The target is RuvX, a Holliday junction resolvase from the Cyanobacteriota/Melainabacteria group, and the sequence may cover just one domain. The binder is an antibody Fv.

Target sequence: MILAIDPGKDKTGLAVLDEKAAIIDKLVVFARNLPATIQEYTKKHSITEVVIGQSAAGQILAKKLQAESSNIKLSFVSEKNSSLEARQRYWQENKPRGLWKLIPSSLRIPPVPVDDWAAVILGERHLKG

Starting heavy (VH) and light (VL) chains: VH: QVQLLESGAELARPGASVKLSCKASGYTFTNLEMQWVRQRPGQGLEWIGAILPLVGTTRYSQKFKGKATLTADTSSSTASMQLSSLASEDSAVYYCARERRLMDYWGQGTSVTVSS VL: DIQMTQSPSSLSASLGGKVTITCKANQDVDKDVAWYQHKPGKGPRLLIYYASRLASGISSRFSGSGSGRDYSFSISNLEPEDAATYYCLQNRTLTLTFGGGTKLEIK

Here is the predicted structure of the unmutated complex.
Amino acid sequence: MILAIDPGKDKTGLAVLDEKAAIIDKLVVFARNLPATIQEYTKKHSITEVVIGQSAAGQILAKKLQAESSNIKLSFVSEKNSSLEARQRYWQENKPRGLWKLIPSSLRIPPVPVDDWAAVILGERHLKG
Amino acid sequence: QVQLLESGAELARPGASVKLSCKASGYTFTNLEMQWVRQRPGQGLEWIGAILPLVGTTRYSQKFKGKATLTADTSSSTASMQLSSLASEDSAVYYCARERRLMDYWGQGTSVTVSS
Amino acid sequence: DIQMTQSPSSLSASLGGKVTITCKANQDVDKDVAWYQHKPGKGPRLLIYYASRLASGISSRFSGSGSGRDYSFSISNLEPEDAATYYCLQNRTLTLTFGGGTKLEIK
């Protein structure tokens, strides 16, 4: 399984995908809680690779993880348009109801953070190639 | 589409150093590990080490610590390996390979011959 | 480090036949095993990953199986182009380990 991470300044998205890109788990956490959450997820799942968005925050995280663990491979993936794709994915999985249907999909801002969906997008990009 | 082009054959004396290069194209060079593998004459494949170009972090087989030094130049999409203190047992073909989950694309190999 | 014991070290087979190569790890590698084809003058070629999955563009004549410590790789309907050396690789740890290789000759 892979662990995809969408690192942010304040919040971070996590997603666990299998080799067929099936979503096993996903979560949004505060960035300060990320180390403990990664440790919990690697105990809960058989993680063989961590995929990280290529931002400055992602580079800092990658250096920290490689200093702390010798057992997990790291790769980066492009974050280009990942926020837009995460919004689109949120509404595909949580179809809009009532007045939300009147707003064009490009203008609908989800009522909850979608950093976990951004992590799913990053994982899918890595697995697709 | 993905291509790894390795530098040309090297002939060296014992005790010298050589620097091998691997130019990547067809993918985002910075984001994936570049691996290095060798094959001595009549022997199998040996893993040397890896570099993650975006952050410059490296991993080495214990056998090759102090022998191999891995670097990457992100502006030219080129990974390099310097081999130091060459001995006859360092005569081999050296490969670079991109790692996405596994080493899926390989260079053609660079022959290094160390002779007295 | 994980050791991968590959057997046989060489074999010879006829066109149209089938061969099977095995690798045994000295500890559980959780299907994190790949199989490579290597011909002189070329870089190795990925055939099978995650023990049993075909790499992109690879013929279904190649197959793999196994779990835990015991893995096998097979080529069916042997063709002249299948003459090569084949390697298993474990990818469970950051220190990658190849099997000793199997040289396949086609009669």

The site spans a target strand from K73 to V77, the loop before it, a helical face from Q59 to Q66, and the C-terminal end around H126 and L127. Target E19, K20, T48, E49 and Q54 also belong to it.

Numbering runs sequentially along each chain, not by an antibody scheme, and binder residues are labelled heavy or light. Every structure and binding effect here comes from computation, not measurement.

## Round 1: heavy 31

The first mutation is N to I at position 31, in heavy CDR-H1. The asparagine hydrogen-bonds to target Q54 and rests against target F76, with which it also shares a backbone hydrogen bond.

Predicted affinity decreases, so the starting design remains the running best. The variant has no reliable pose, but isoleucine cannot form side-chain hydrogen bonds, and losing the link to Q54 is a plausible cause.

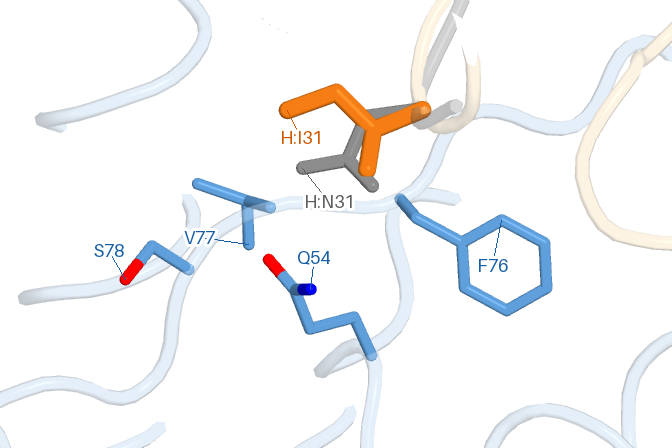
Heavy N to I at position 31 near target Q54 and F76, with the old side chain gray, the new one orange and target residues blue. In every panel, a dashed line is a polar contact in that particular model; the discussion ignores those that don't recur across predictions.

## Round 2: heavy 52

Next comes L to V at position 52, in heavy CDR-H2, where leucine lies against the ring of target F76.

This is predicted to diminish binding and is dropped. No trustworthy complex emerges to inspect. Valine is just as nonpolar but shorter, so it may fail to reach the ring.

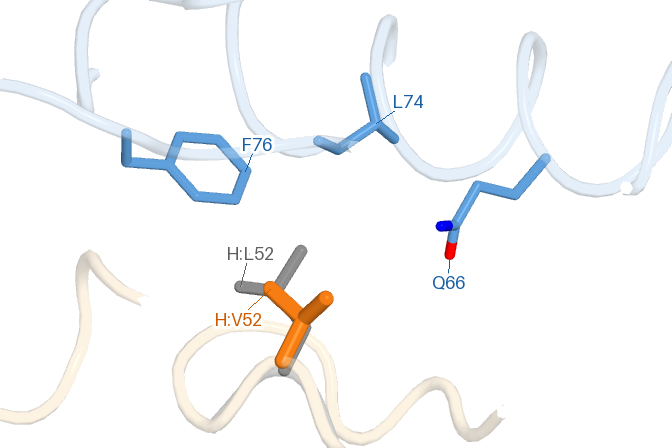
Heavy L to V at position 52, with target Q66, L74 and F76.

## Round 3: heavy 33

In heavy CDR-H1, the mutation is E to R at position 33. The glutamate only grazes target Q66 and L74.

Predicted affinity increases greatly, making this the running best. The arginine forms a salt bridge with target E49, hydrogen-bonds to the backbone of target L74 and lies along target K73. Its reach and its pairing with E49 probably outweigh the nearby lysine's like charge. Hydrogen bonds also appear from heavy R59 to the target S70 backbone and from light R92 to target S46.

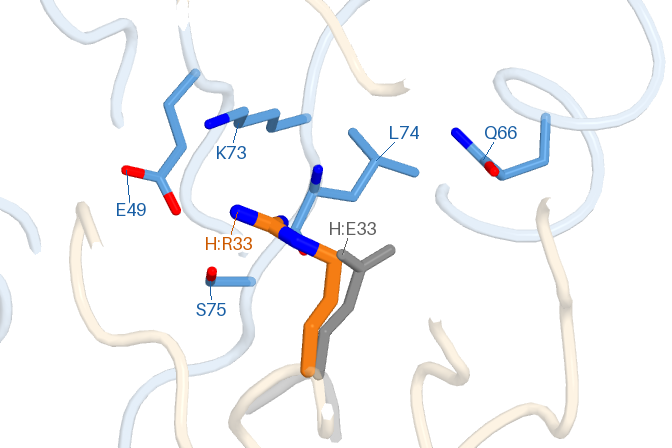
Heavy E to R at position 33, with target E49, K73 and L74.

## Round 4: heavy 32, 55 and 100

The heavy chain takes L to M at position 32, V to R at position 55 and R to I at position 100. Heavy L32 brushes target S75, F76 and H126, while heavy V55 sits against target Q59, K63 and F76. Heavy R100 hydrogen-bonds to the backbone of target H126 and L127 and touches G129.

Together they are predicted to diminish binding severely, and none is kept. The pose is uncertain and blame cannot be assigned. Isoleucine cannot reproduce the arginine's hydrogen bonds, and a positive charge at heavy 55 may repel target K63.

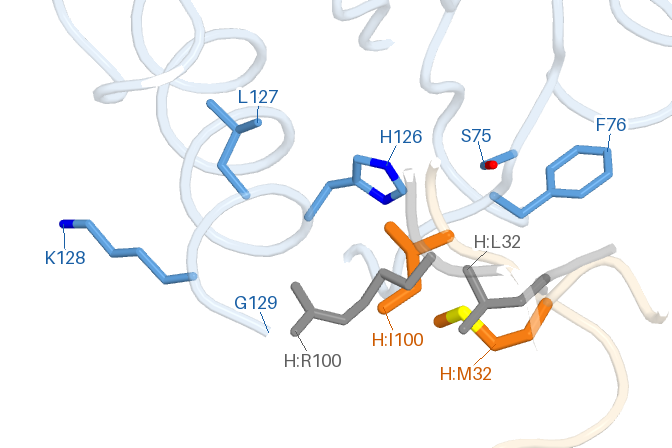
Heavy R to I at position 100 and L to M at position 32, overlaid on the earlier design's pose, with target F76, H126 and L127.

## Round 5: light 32

This round tries D to V at position 32, in light CDR-L1. The aspartate makes only glancing contact with target T48.

Predicted affinity is essentially unchanged, and the running best stands. Valine settles against T48 and heavy T57 gains a hydrogen bond to target Q66, but light R92 loses its bond to target S46. These shifts may cancel.

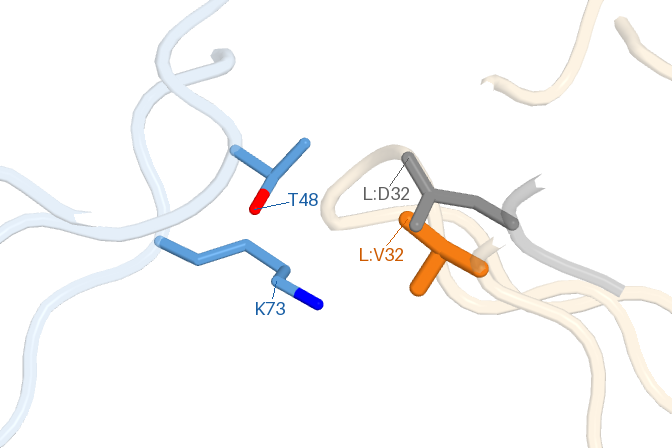
Light D to V at position 32, with target T48 and K73.

## Round 6: heavy 54 and 100, light 96

The heavy mutations are L to Y at position 54 and R to D at position 100, joined by light L to A at position 96. Heavy L54 contacts target Q54, Q59 and F76, heavy R100 holds the target's C-terminal backbone, and light L96 skims target K73.

A steep decrease in predicted affinity rules out the set, which yields no dependable pose. Aspartate cannot donate hydrogen bonds to backbone carbonyls, and tyrosine may crowd the leucine's space, though neither effect is isolated.

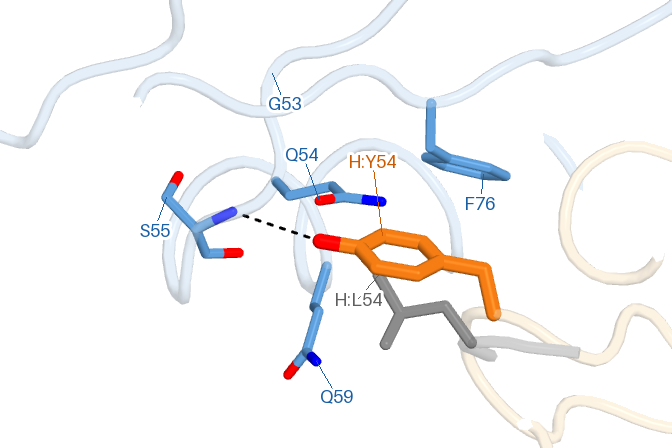
Heavy L to Y at position 54, with target Q54, Q59 and F76.

## Round 7: light 55

The mutation is A to G at position 55, in light CDR-L2. The alanine has no lasting contact with the target.

Predicted binding holds level, so the running best keeps alanine. Glycine makes no stable contact either, which likely explains the indifference.

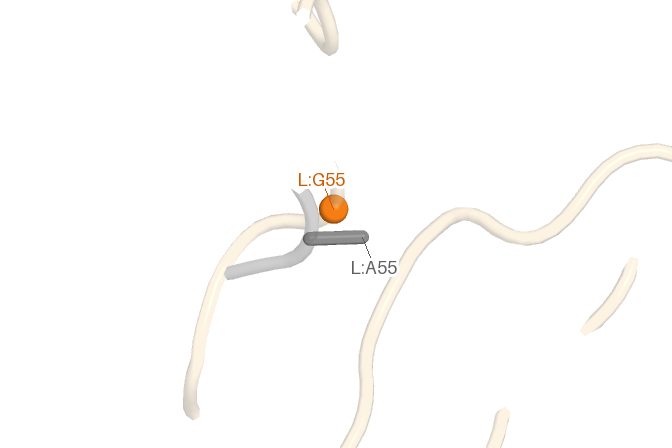
Light A to G at position 55, with no target residue near enough to draw.

## Round 8: light 94

Light CDR-L3 receives L to I at position 94. The leucine leans on target N71 and K73.

The swap is predicted to boost binding and joins the running best. Isoleucine keeps those contacts and adds a backbone-to-backbone hydrogen bond with N71, while heavy R59 moves against target S70. Because the new bond uses main-chain atoms, the benefit probably lies in how the loop sits.

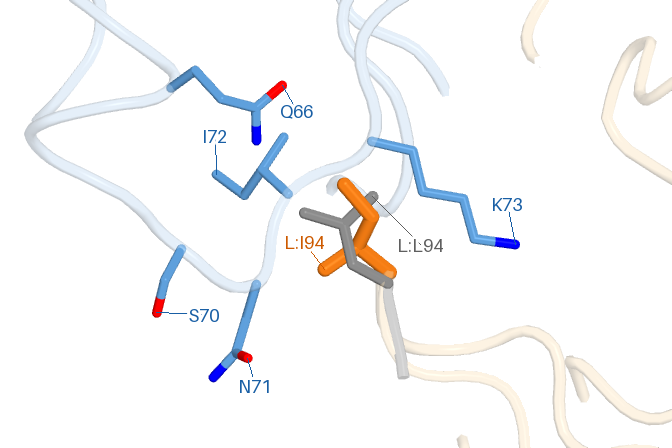
Light L to I at position 94, with target S70, N71 and K73.

## Round 9: heavy 31 and 101, light 91

Heavy N to W at position 31 and R to H at position 101 accompany light N to W at position 91. Heavy N31 bonds to target Q54 and F76, heavy R101 rests on target L127, and light N91 has a backbone hydrogen bond with target K73.

Predicted affinity decreases sharply, and all are discarded. Heavy W31 spreads over target Q54, F76, V77 and S78, keeping the backbone bond but losing the hydrogen bond to Q54. The other two preserve their contacts. Elsewhere, heavy L52 leaves F76, heavy V55 leaves target Q59, and light R53 loses a salt bridge to target E19. The added bulk may displace neighbouring loops.

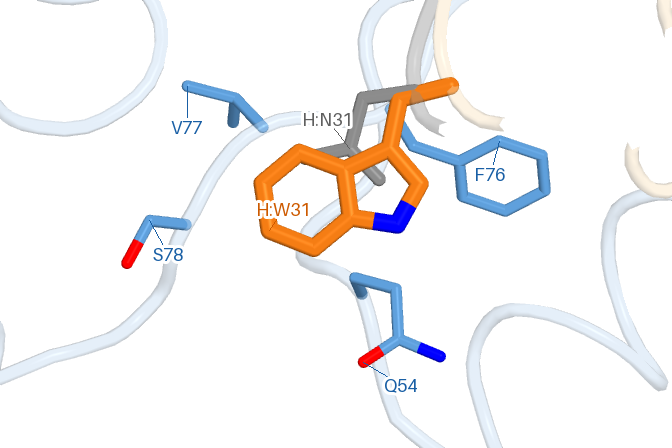
Heavy N to W at position 31, with target Q54, F76, V77 and S78.

## Round 10: heavy 55, light 55 and 94

Heavy V to I at position 55 is combined with light A to G at position 55 and I to R at position 94. Heavy V55 touches target Q59, K63 and F76, and light A55 has no steady partner. Light I94 contacts target K73 and bonds to the target N71 backbone.

With this combination, predicted affinity increases, and all three enter the running best. Heavy I55 extends its contacts to target A62. Light R94 keeps the isoleucine's contacts, reaches target I72, and hydrogen-bonds to target Q66 and the S70 backbone. Heavy R59 gains a hydrogen bond to N71. The glycine, neutral on its own earlier, is probably a passenger, but credit cannot be divided between the other two.

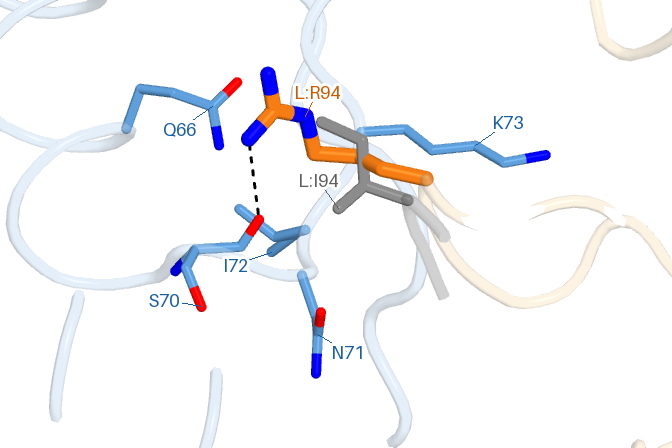
Light I to R at position 94, with target Q66, S70, N71, I72 and K73.

## Round 11: heavy 31, 100 and 101

The heavy chain receives N to W at position 31, R to S at position 100 and R to M at position 101. Heavy N31 bonds to target Q54 and F76. Heavy R100 hydrogen-bonds to the target backbone at H126 and L127, and heavy R101 does so at E19 and L127.

These are predicted to diminish binding drastically, leaving the running best as it is. No credible pose results. Giving up so much side-chain hydrogen bonding at once is a likely cause.

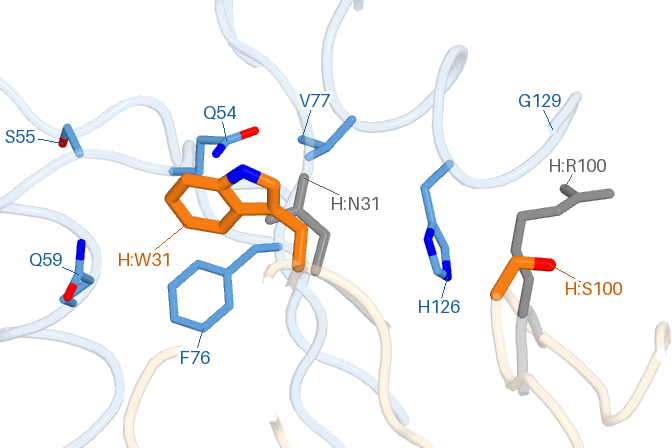
Heavy N to W at position 31 and R to S at position 100, overlaid on the earlier design's pose, with target Q54, F76 and H126.

## Round 12: light 93

Here the mutation is T to D at position 93, in light CDR-L3. The threonine lightly brushes target N71 and K73.

Predicted affinity hardly moves, and threonine stays. Aspartate nestles against N71 but forms no salt bridge with K73, so its charge apparently goes unused.

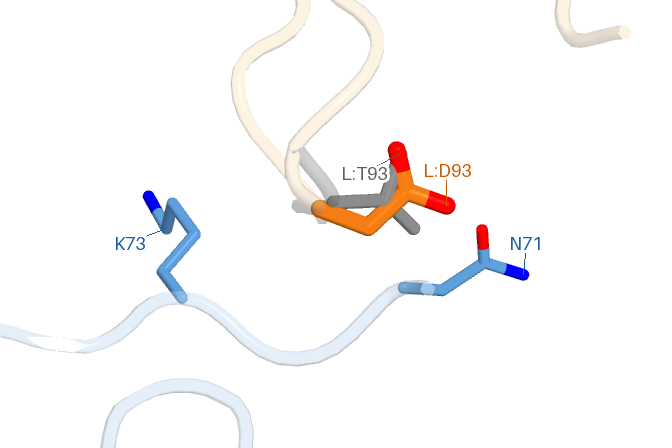
Light T to D at position 93, with target N71 and K73.

## Round 13: heavy 59

Heavy CDR-H2 takes R to H at position 59. The arginine hydrogen-bonds to target N71 and the target S70 backbone.

The predicted effect on binding is negligible, and the running best retains arginine. Histidine loses those bonds and only just reaches S70. The contacts do not explain this tolerance, though hydrogen bonds exposed to water often contribute little.

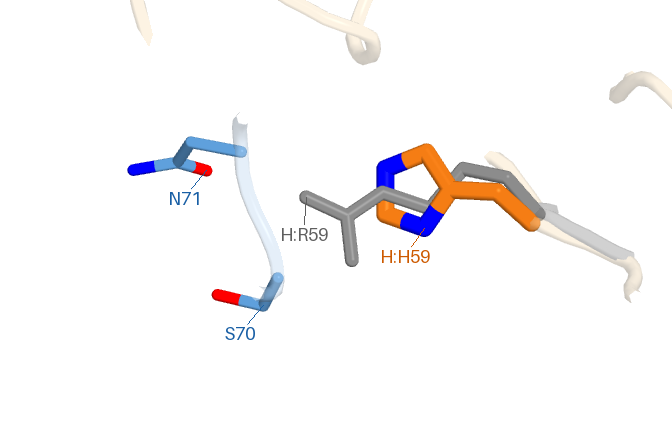
Heavy R to H at position 59, with target S70 and N71.

## Round 14: light 32

The light chain takes D to Q at position 32, where aspartate still only skims target T48.

Predicted affinity stays about the same, and the mutation is not adopted. Glutamine rests against T48, while heavy E99 loses its salt bridge to target K73. As with valine, closer contact here seems to bring no net gain.

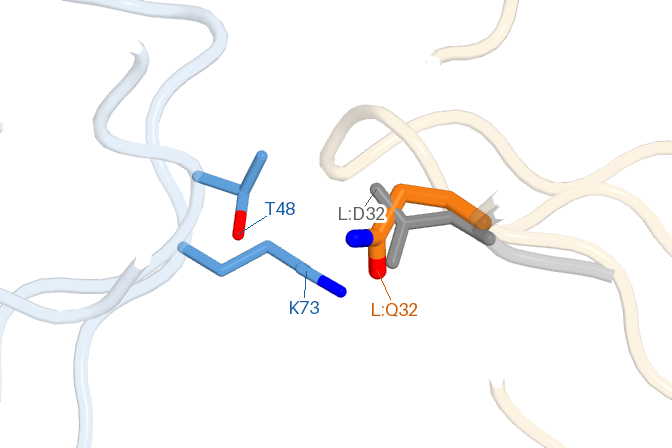
Light D to Q at position 32, with target T48 and K73.

## The resulting design

The best design is the one from round 10. It carries heavy R33 and I55 with light G55 and R94, has a confidently modelled interface, and is predicted to bind far more strongly than the start.

Final sequences: VH: QVQLLESGAELARPGASVKLSCKASGYTFTNLRMQWVRQRPGQGLEWIGAILPLIGTTRYSQKFKGKATLTADTSSSTASMQLSSLASEDSAVYYCARERRLMDYWGQGTSVTVSS VL: DIQMTQSPSSLSASLGGKVTITCKANQDVDKDVAWYQHKPGKGPRLLIYYASRLGSGISSRFSGSGSGRDYSFSISNLEPEDAATYYCLQNRTRTLTFGGGTKLEIK

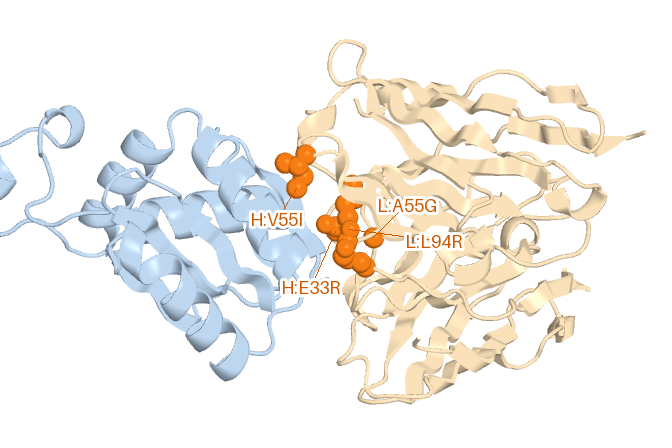
The whole final complex, with the target pale blue, the binder pale orange and side chains that differ from the start as orange spheres.

## What this target wants

The predictions most clearly favor a long, positive side chain at heavy 33, pairing with target E49 and bonding to the target strand at L74 and S75. Around target F76, they favor asparagine at heavy 31, which also bonds to target Q54, and aliphatic residues at heavy 52, 54 and 55. Avoid trading that asparagine for a hydrophobic residue or shortening heavy L52.

At light 94, the favored residues allow a backbone bond with target N71. Isoleucine does this, and arginine also reaches target Q66 and S70, although its benefit appears only in combination.

Arginines at heavy 100 and 101 hold the target's C-terminal backbone and are best retained. Every variant replacing either has much lower predicted affinity, though each carries other mutations too. Similar caution applies to bulky aromatics at heavy 54 or light 91 and to positive charge at heavy 55. Light 32, 55 and 93 and heavy 59 tolerate the substitutions tried, with no predicted gain on their own.